# Minibinder recognition of a tetratricopeptide repeat protein

The target is a tetratricopeptide repeat-containing protein from Bradyrhizobium yuanmingense.

Target sequence: MLSPRDPFNYNAMLGLALAYHNAGKHADAAEWADKAVRAFPPFFFVGLGQAILCYVGAGRMDDARRLMTECLRQAPQWSRSTAVPPPWVSSPQLGAELMEAFVKAGLPD

Starting binder sequence: SDELKADAFRGTLYLMQWSIIFIKDDLELLKAAYDFLKRILAMIPDDRPDIKELAKKIIKRVEDLIKEQEAKEAQ

In silico complex, binder last:
Amino acid sequence: MLSPRDPFNYNAMLGLALAYHNAGKHADAAEWADKAVRAFPPFFFVGLGQAILCYVGAGRMDDARRLMTECLRQAPQWSRSTAVPPPWVSSPQLGAELMEAFVKAGLPD
Amino acid sequence: SDELKADAFRGTLYLMQWSIIFIKDDLELLKAAYDFLKRILAMIPDDRPDIKELAKKIIKRVEDLIKEQEAKEAQ
Repeated sequence: MLSPRDPFNYNAMLGLALAYHNAGKHADAAEWADKAVRAFPPFFFVGLGQAILCYVGAGRMDDARRLMTECLRQAPQWSRSTAVPPPWVSSPQLGAELMEAFVKAGLPD
Repeated sequence: SDELKADAFRGTLYLMQWSIIFIKDDLELLKAAYDFLKRILAMIPDDRPDIKELAKKIIKRVEDLIKEQEAKEAQ
């Protein structure tokens, strides 16, 4: 059971969002992404990537593009040709899905 | 829902792997990440050693980062 004041509560919400996304339950995945974005700590942006994937899967493209814009504001050198930090590529299939979603949401070349 | 739980644990751990890169110089956040990961490890079902091992790997990396940051701040 996670503490209400844990700065990583958003992380567990995104884990659940990803699980619903993988199950094809895109409305549920987007709902958990909404909760995670509301809980997102202001000191880093890294969790937004999984939220973008869930929004794209649900067809919520305005939300996906809004989050991509924020990611690029904080990390303007991020692009398709720049290595994304590798922890989420420990599953090649997930890494490929994330990249496709990022490109749809506006990740530059 | 056992598969949903397993996927949720994996997704949480994948994101944490990425997150620690961005907090590696913040000792307070590293300690909070350690505590969070220990709680996650305790929740992972015993019949999923693959997910337990992922959690342990990330915990070890956070421990190493904590030691590194503590050494820097002792200077």

All structures and binding outcomes here are computed predictions rather than measurements.

## Trial 1: A8P and S19K

With binder edits A8P and S19K, predicted binding moves sharply downward. In the starting design, A8 packs against target L16 and S19 hydrogen-bonds to target Y10; the variant has no reliable bound structure. Proline may distort the binder's first helix, or lysine may be too long for the serine's site. The starting design remains the incumbent, the best so far.

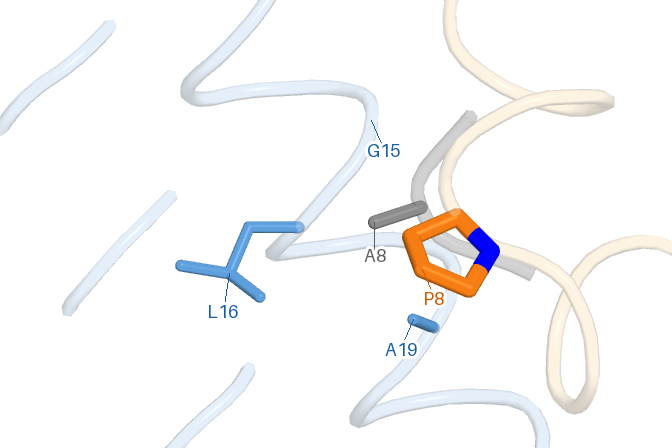
A8P near target G15, L16 and A19, with the variant laid onto the earlier pose (old side chain gray, new one orange, target residues blue). These views use one predicted model apiece and draw its polar contacts as dashes; some don't hold up in repeat predictions, and the text doesn't count them.

## Trial 2: G11F

G11F is highly favorable for predicted binding. Glycine only grazes target G15, L18 and Q50, whereas phenylalanine packs against target G15, L18, A19 and N22. The ring probably fills space left open by the tiny target G15, and replacing glycine may also steady the helix. Binder M16 and S19 gain contacts with target N11, although binder I21 loses target P87. G11F is carried forward.

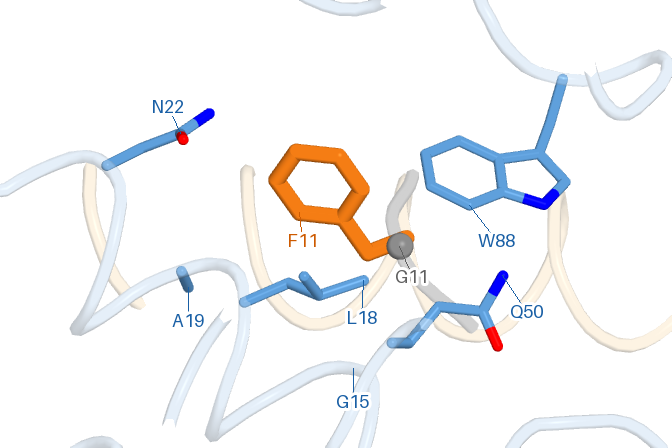
G11F with target G15, L18, A19, N22, Q50 and W88.

## Trial 3: Y14L

The Y14L mutant should bind about as well as the incumbent. Both side chains rest against target W88, suggesting that this contact needs neither a ring nor a hydroxyl. Tyrosine stays.

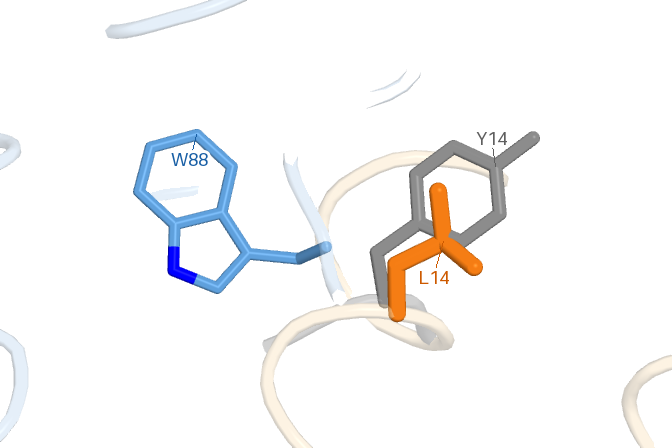
Y14L beside target W88.

## Trial 4: D7E and W18E

Together, D7E and W18E are predicted to weaken binding. Binder E7 keeps the contact with target A19 and adds a hydrogen bond to target N22. Binder W18 covers target V46, P86, P87 and W88; glutamate retains only V46 while hydrogen-bonding to target Q50. The new polar bonds probably cannot repay the lost nonpolar packing. Neither edit is kept.

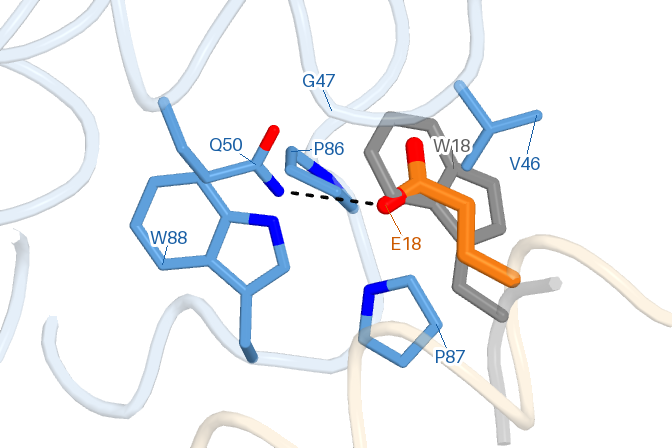
W18E with target V46, Q50, P86, P87 and W88.

## Trial 5: A32R and Y34R

With A32R and Y34R, predicted binding moves upward. On the binder's second helix, A32 touches target P7 and F8, while arginine touches only P7. Position 34 makes no lasting target contact in either form. The contacts do not explain the gain, but both edits join the incumbent.

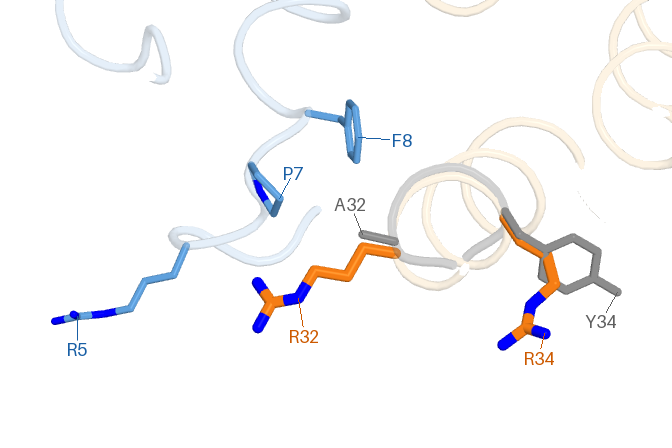
A32R and Y34R, shown with target R5, P7 and F8.

## Trial 6: L29I and R39H

L29I with R39H is unfavorable for predicted binding. Binder residue 29 shifts from target F43 to F8. Binder R39 forms a salt bridge with target D6, which the shorter, mostly uncharged histidine exchanges for packing on target L2. Losing the charge pair is a plausible cause, though L29I may contribute. Both are discarded.

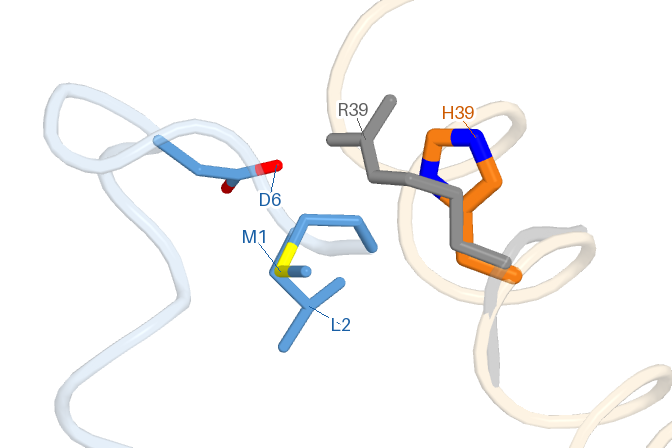
R39H near target M1, L2 and D6.

## Trial 7: A8Q and L15H

The A8Q and L15H mutant should bind far less avidly than the incumbent. Binder A8 meets target L16, and binder L15 nestles among target N11, L14, Q50 and W88. The variant cannot be placed with confidence. Glutamine may crowd the first site, or polar histidine may suit the second poorly. The incumbent stands.

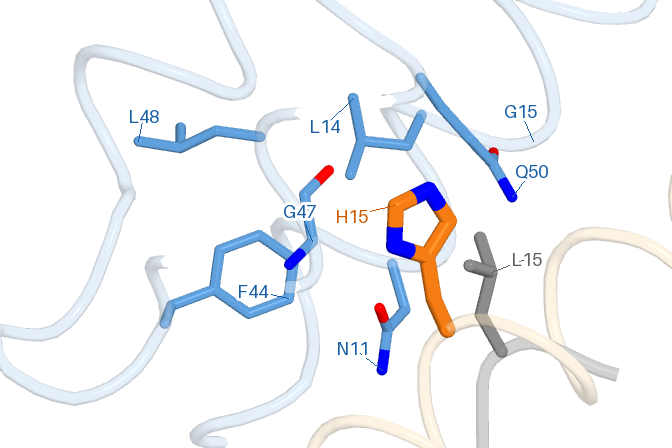
L15H near target N11, L14, G15, F44, G47, L48 and Q50.

## Trial 8: W18F and R32W

W18F and R32W together are predicted to leave binding about unchanged. Phenylalanine preserves the tryptophan's packing on target V46, P86, P87 and W88, so a smaller ring appears adequate. Binder W32 reaches beyond target P7 to R5, D6 and F8, without a net benefit for the pair. Neither is adopted.

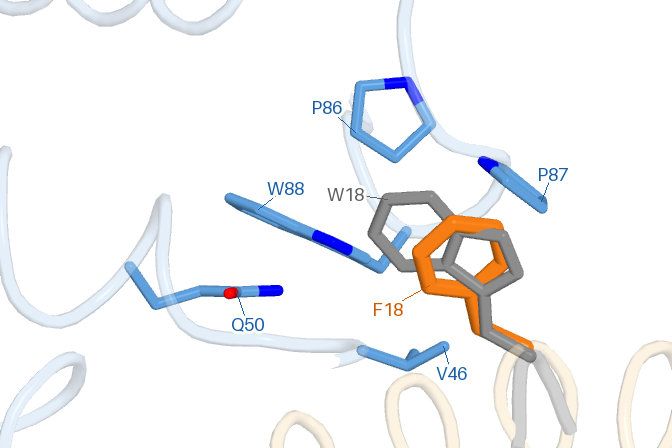
W18F with target V46, Q50, P86, P87 and W88.

## Trial 9: M16S and F36Q

With M16S and F36Q, predicted binding falls steeply. Binder M16 packs on target F8 and N11, but serine scarcely reaches N11. Glutamine at 36 keeps the phenylalanine's neighbors, target L2, D6 and F8, and adds a hydrogen bond to the F8 backbone. Both edits strip hydrophobic surface from around target F8, which likely outweighs that bond. Both are dropped.

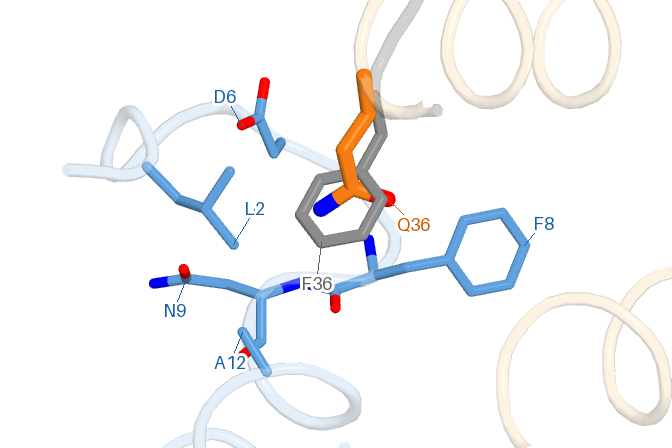
F36Q with target L2, D6, F8, N9 and A12.

## Trial 10: L4M and S19Y

L4M with S19Y is strongly unfavorable for predicted binding. In the incumbent, L4 lies against target A19 and Y20, and S19 hydrogen-bonds to target Y10 and N11. No dependable complex emerges for the variant. Like lysine earlier, tyrosine may overfill the serine's site, although neither is tested alone. The incumbent is unchanged.

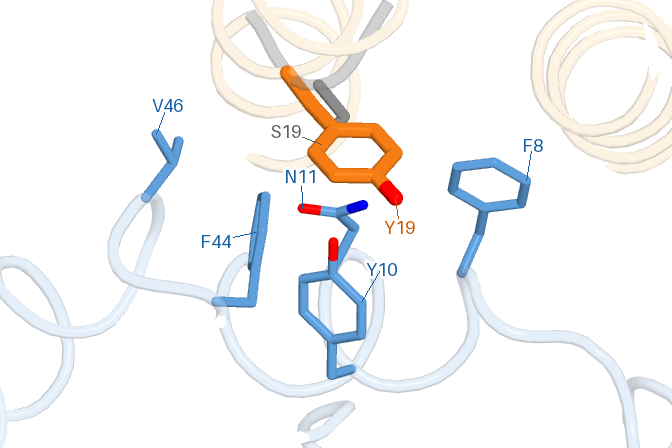
S19Y near target F8, Y10, N11, F44 and V46.

## Trial 11: I23V

The I23V mutant should bind much as the incumbent does. Isoleucine packs on target F8 and valine on target F43, so trading one aromatic neighbor for another seems to cost little. Isoleucine stays.

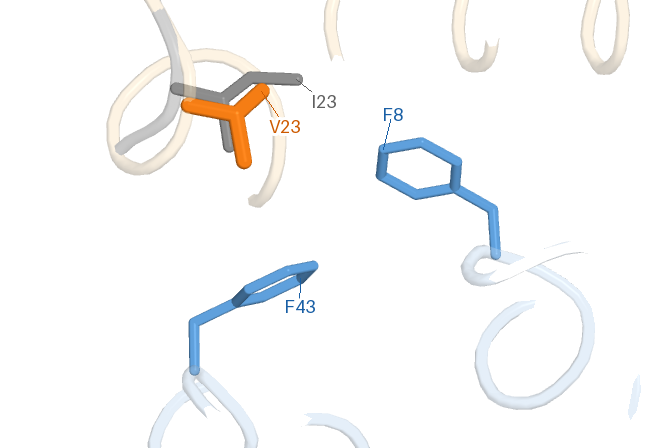
I23V with target F8 and F43.

## Trial 12: R32Q

R32Q is predicted to leave binding essentially level. Glutamine touches target P7 just as arginine does, suggesting that the fifth trial's gain does not depend on a positive charge here. Arginine is retained.

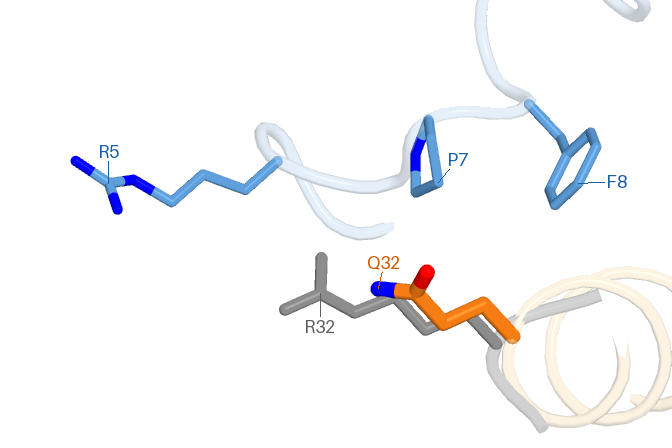
R32Q near target R5, P7 and F8.

## Trial 13: F11Q and W18E

With F11Q and W18E, predicted binding moves downward. Binder Q11 holds target G15 and L18 but gives up A19, N22 and W88. Binder E18 keeps target V46 and P87, loses P86, and replaces packing on W88 with a hydrogen bond. Binder L15 also loses target W88. Again, polar side chains seem poor substitutes for rings, and neither edit is kept.

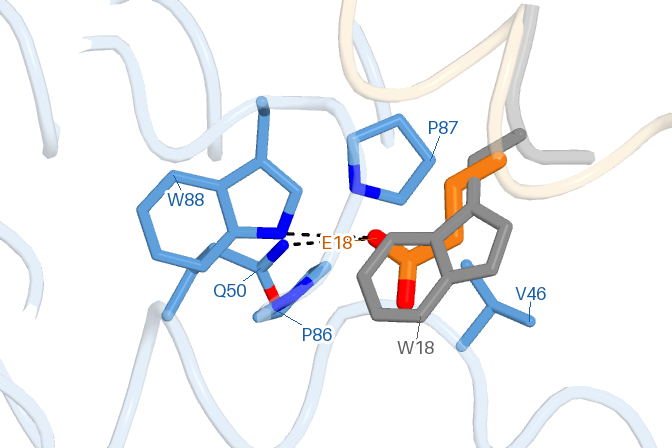
W18E with target V46, Q50, P86, P87 and W88.

## Trial 14: D7E and L15F

D7E with L15F is favorable for predicted binding. Binder residue 7 still touches target A19. Phenylalanine at 15 keeps the leucine's contacts with target N11, L14, Q50 and W88 and extends to G15 and L18. Neighboring binder F11 trades target A19 and N22 for L94. Fuller packing at 15 is the likelier source of the gain, but both edits go forward.

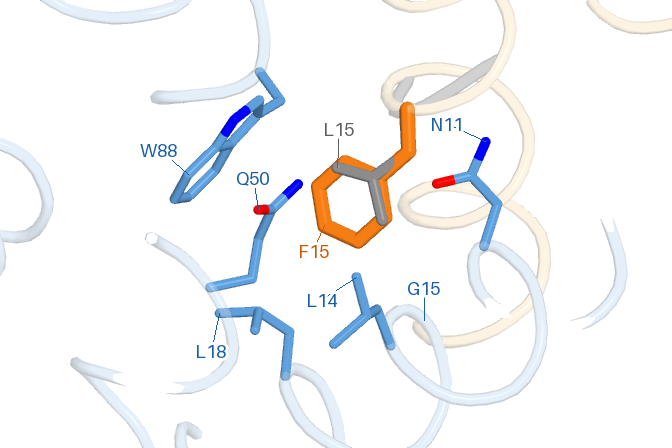
L15F with target N11, L14, G15, L18, Q50 and W88.

## Trial 15: E7M and F15T

The E7M and F15T mutant should bind much less avidly than the incumbent. Methionine maintains the contact with target A19. Threonine reaches only target N11 and L14, abandoning G15, L18, Q50 and W88, which probably leaves a gap in the interface. Both edits are set aside.

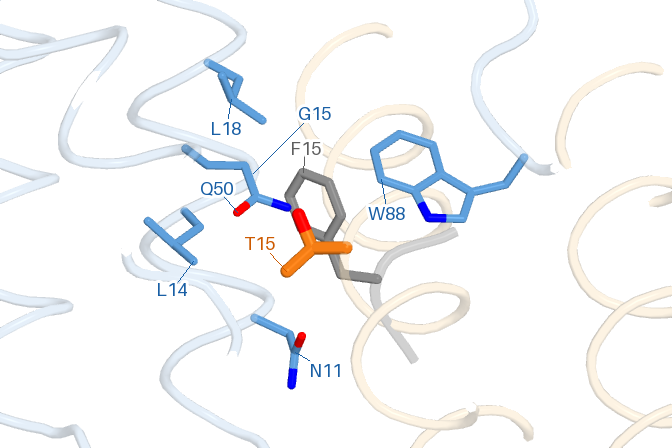
F15T with target N11, L14, G15, L18, Q50 and W88.

## Trial 16: F15L and K31R

F15L and K31R are predicted to weaken binding. Restoring leucine forfeits target G15 and L18, and binder F11 shifts back to target A19 and N22. Binder residue 31 has no stable target contact before or after. Since E7 is still present, this supports phenylalanine as the useful edit of the fourteenth trial, though K31R clouds the comparison. The incumbent holds.

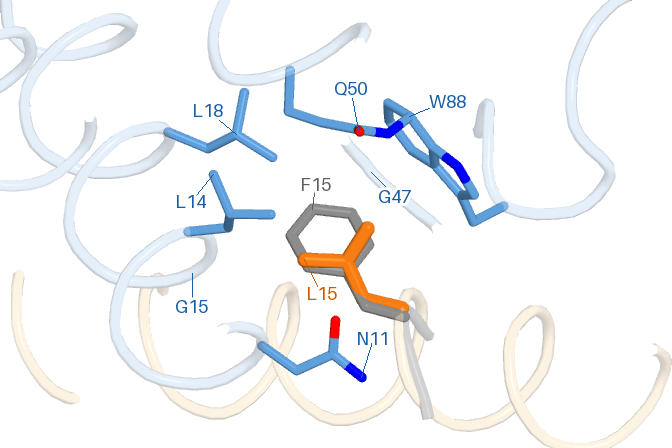
F15L with target N11, L14, G15, L18, G47, Q50 and W88.

## Trial 17: A8Y and R39Y

With A8Y and R39Y, predicted binding drops sharply. The variant yields no trustworthy bound arrangement. Tyrosine may be too bulky where binder A8 meets target L16, and at 39 it cannot form the salt bridge to target D6. Either could be responsible, and neither is kept.

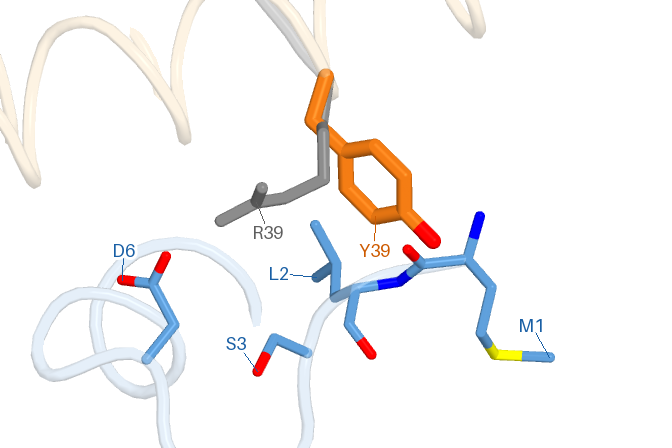
R39Y near target M1, L2, S3 and D6, with the variant laid onto the earlier pose.

## Trial 18: L4I and Y14L

L4I with Y14L is favorable for predicted binding. Isoleucine keeps target Y20 and exchanges A19 for A23 and K25, while binder F11 regains target A19 and releases L94. Binder residue 14 still rests on target W88. Y14L alone was neutral in an earlier design, so the branched isoleucine's fit is the likelier explanation. Both edits are carried forward.

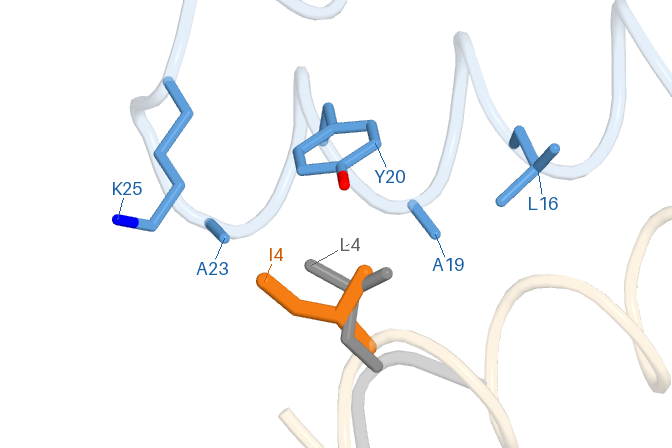
L4I with target L16, A19, Y20, A23 and K25.

## The final design

The best design carries L4I, D7E, G11F, Y14L, L15F, A32R and Y34R. It has a confidently modelled interface and is predicted to bind far better than the start.

Final binder sequence: SDEIKAEAFRFTLLFMQWSIIFIKDDLELLKRARDFLKRILAMIPDDRPDIKELAKKIIKRVEDLIKEQEAKEAQ

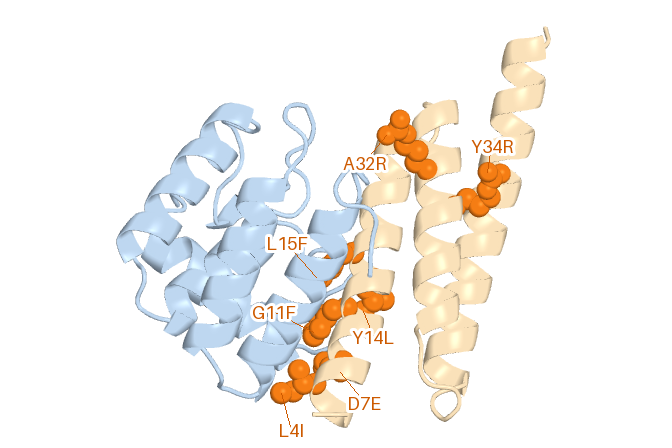
The final complex, with the target pale blue, the binder pale orange and side chains that differ from the start as orange spheres.

## What the target wants

The predictions favor a row of aromatic side chains on the binder's first helix. F11 and F15 cover target G15 and L18, with F15 also reaching W88. Tryptophan, or apparently phenylalanine, at 18 covers target V46 and P86 through W88. Hydrophobic binder M16 and F36 flank target F8, and binder I4 suits the surface around target Y20.

The models also favor keeping binder A8 small against target L16, binder S19 hydrogen-bonded to target Y10 and N11, and binder R39 paired with target D6, although this evidence comes from paired edits. Binder positions 14, 23 and 32 tolerate some variation.

The changes to avoid are proline or bulk at 8, large side chains at 19, loss of the charge at 39, and polar replacements at the hydrophobic anchors, even those that add a hydrogen bond.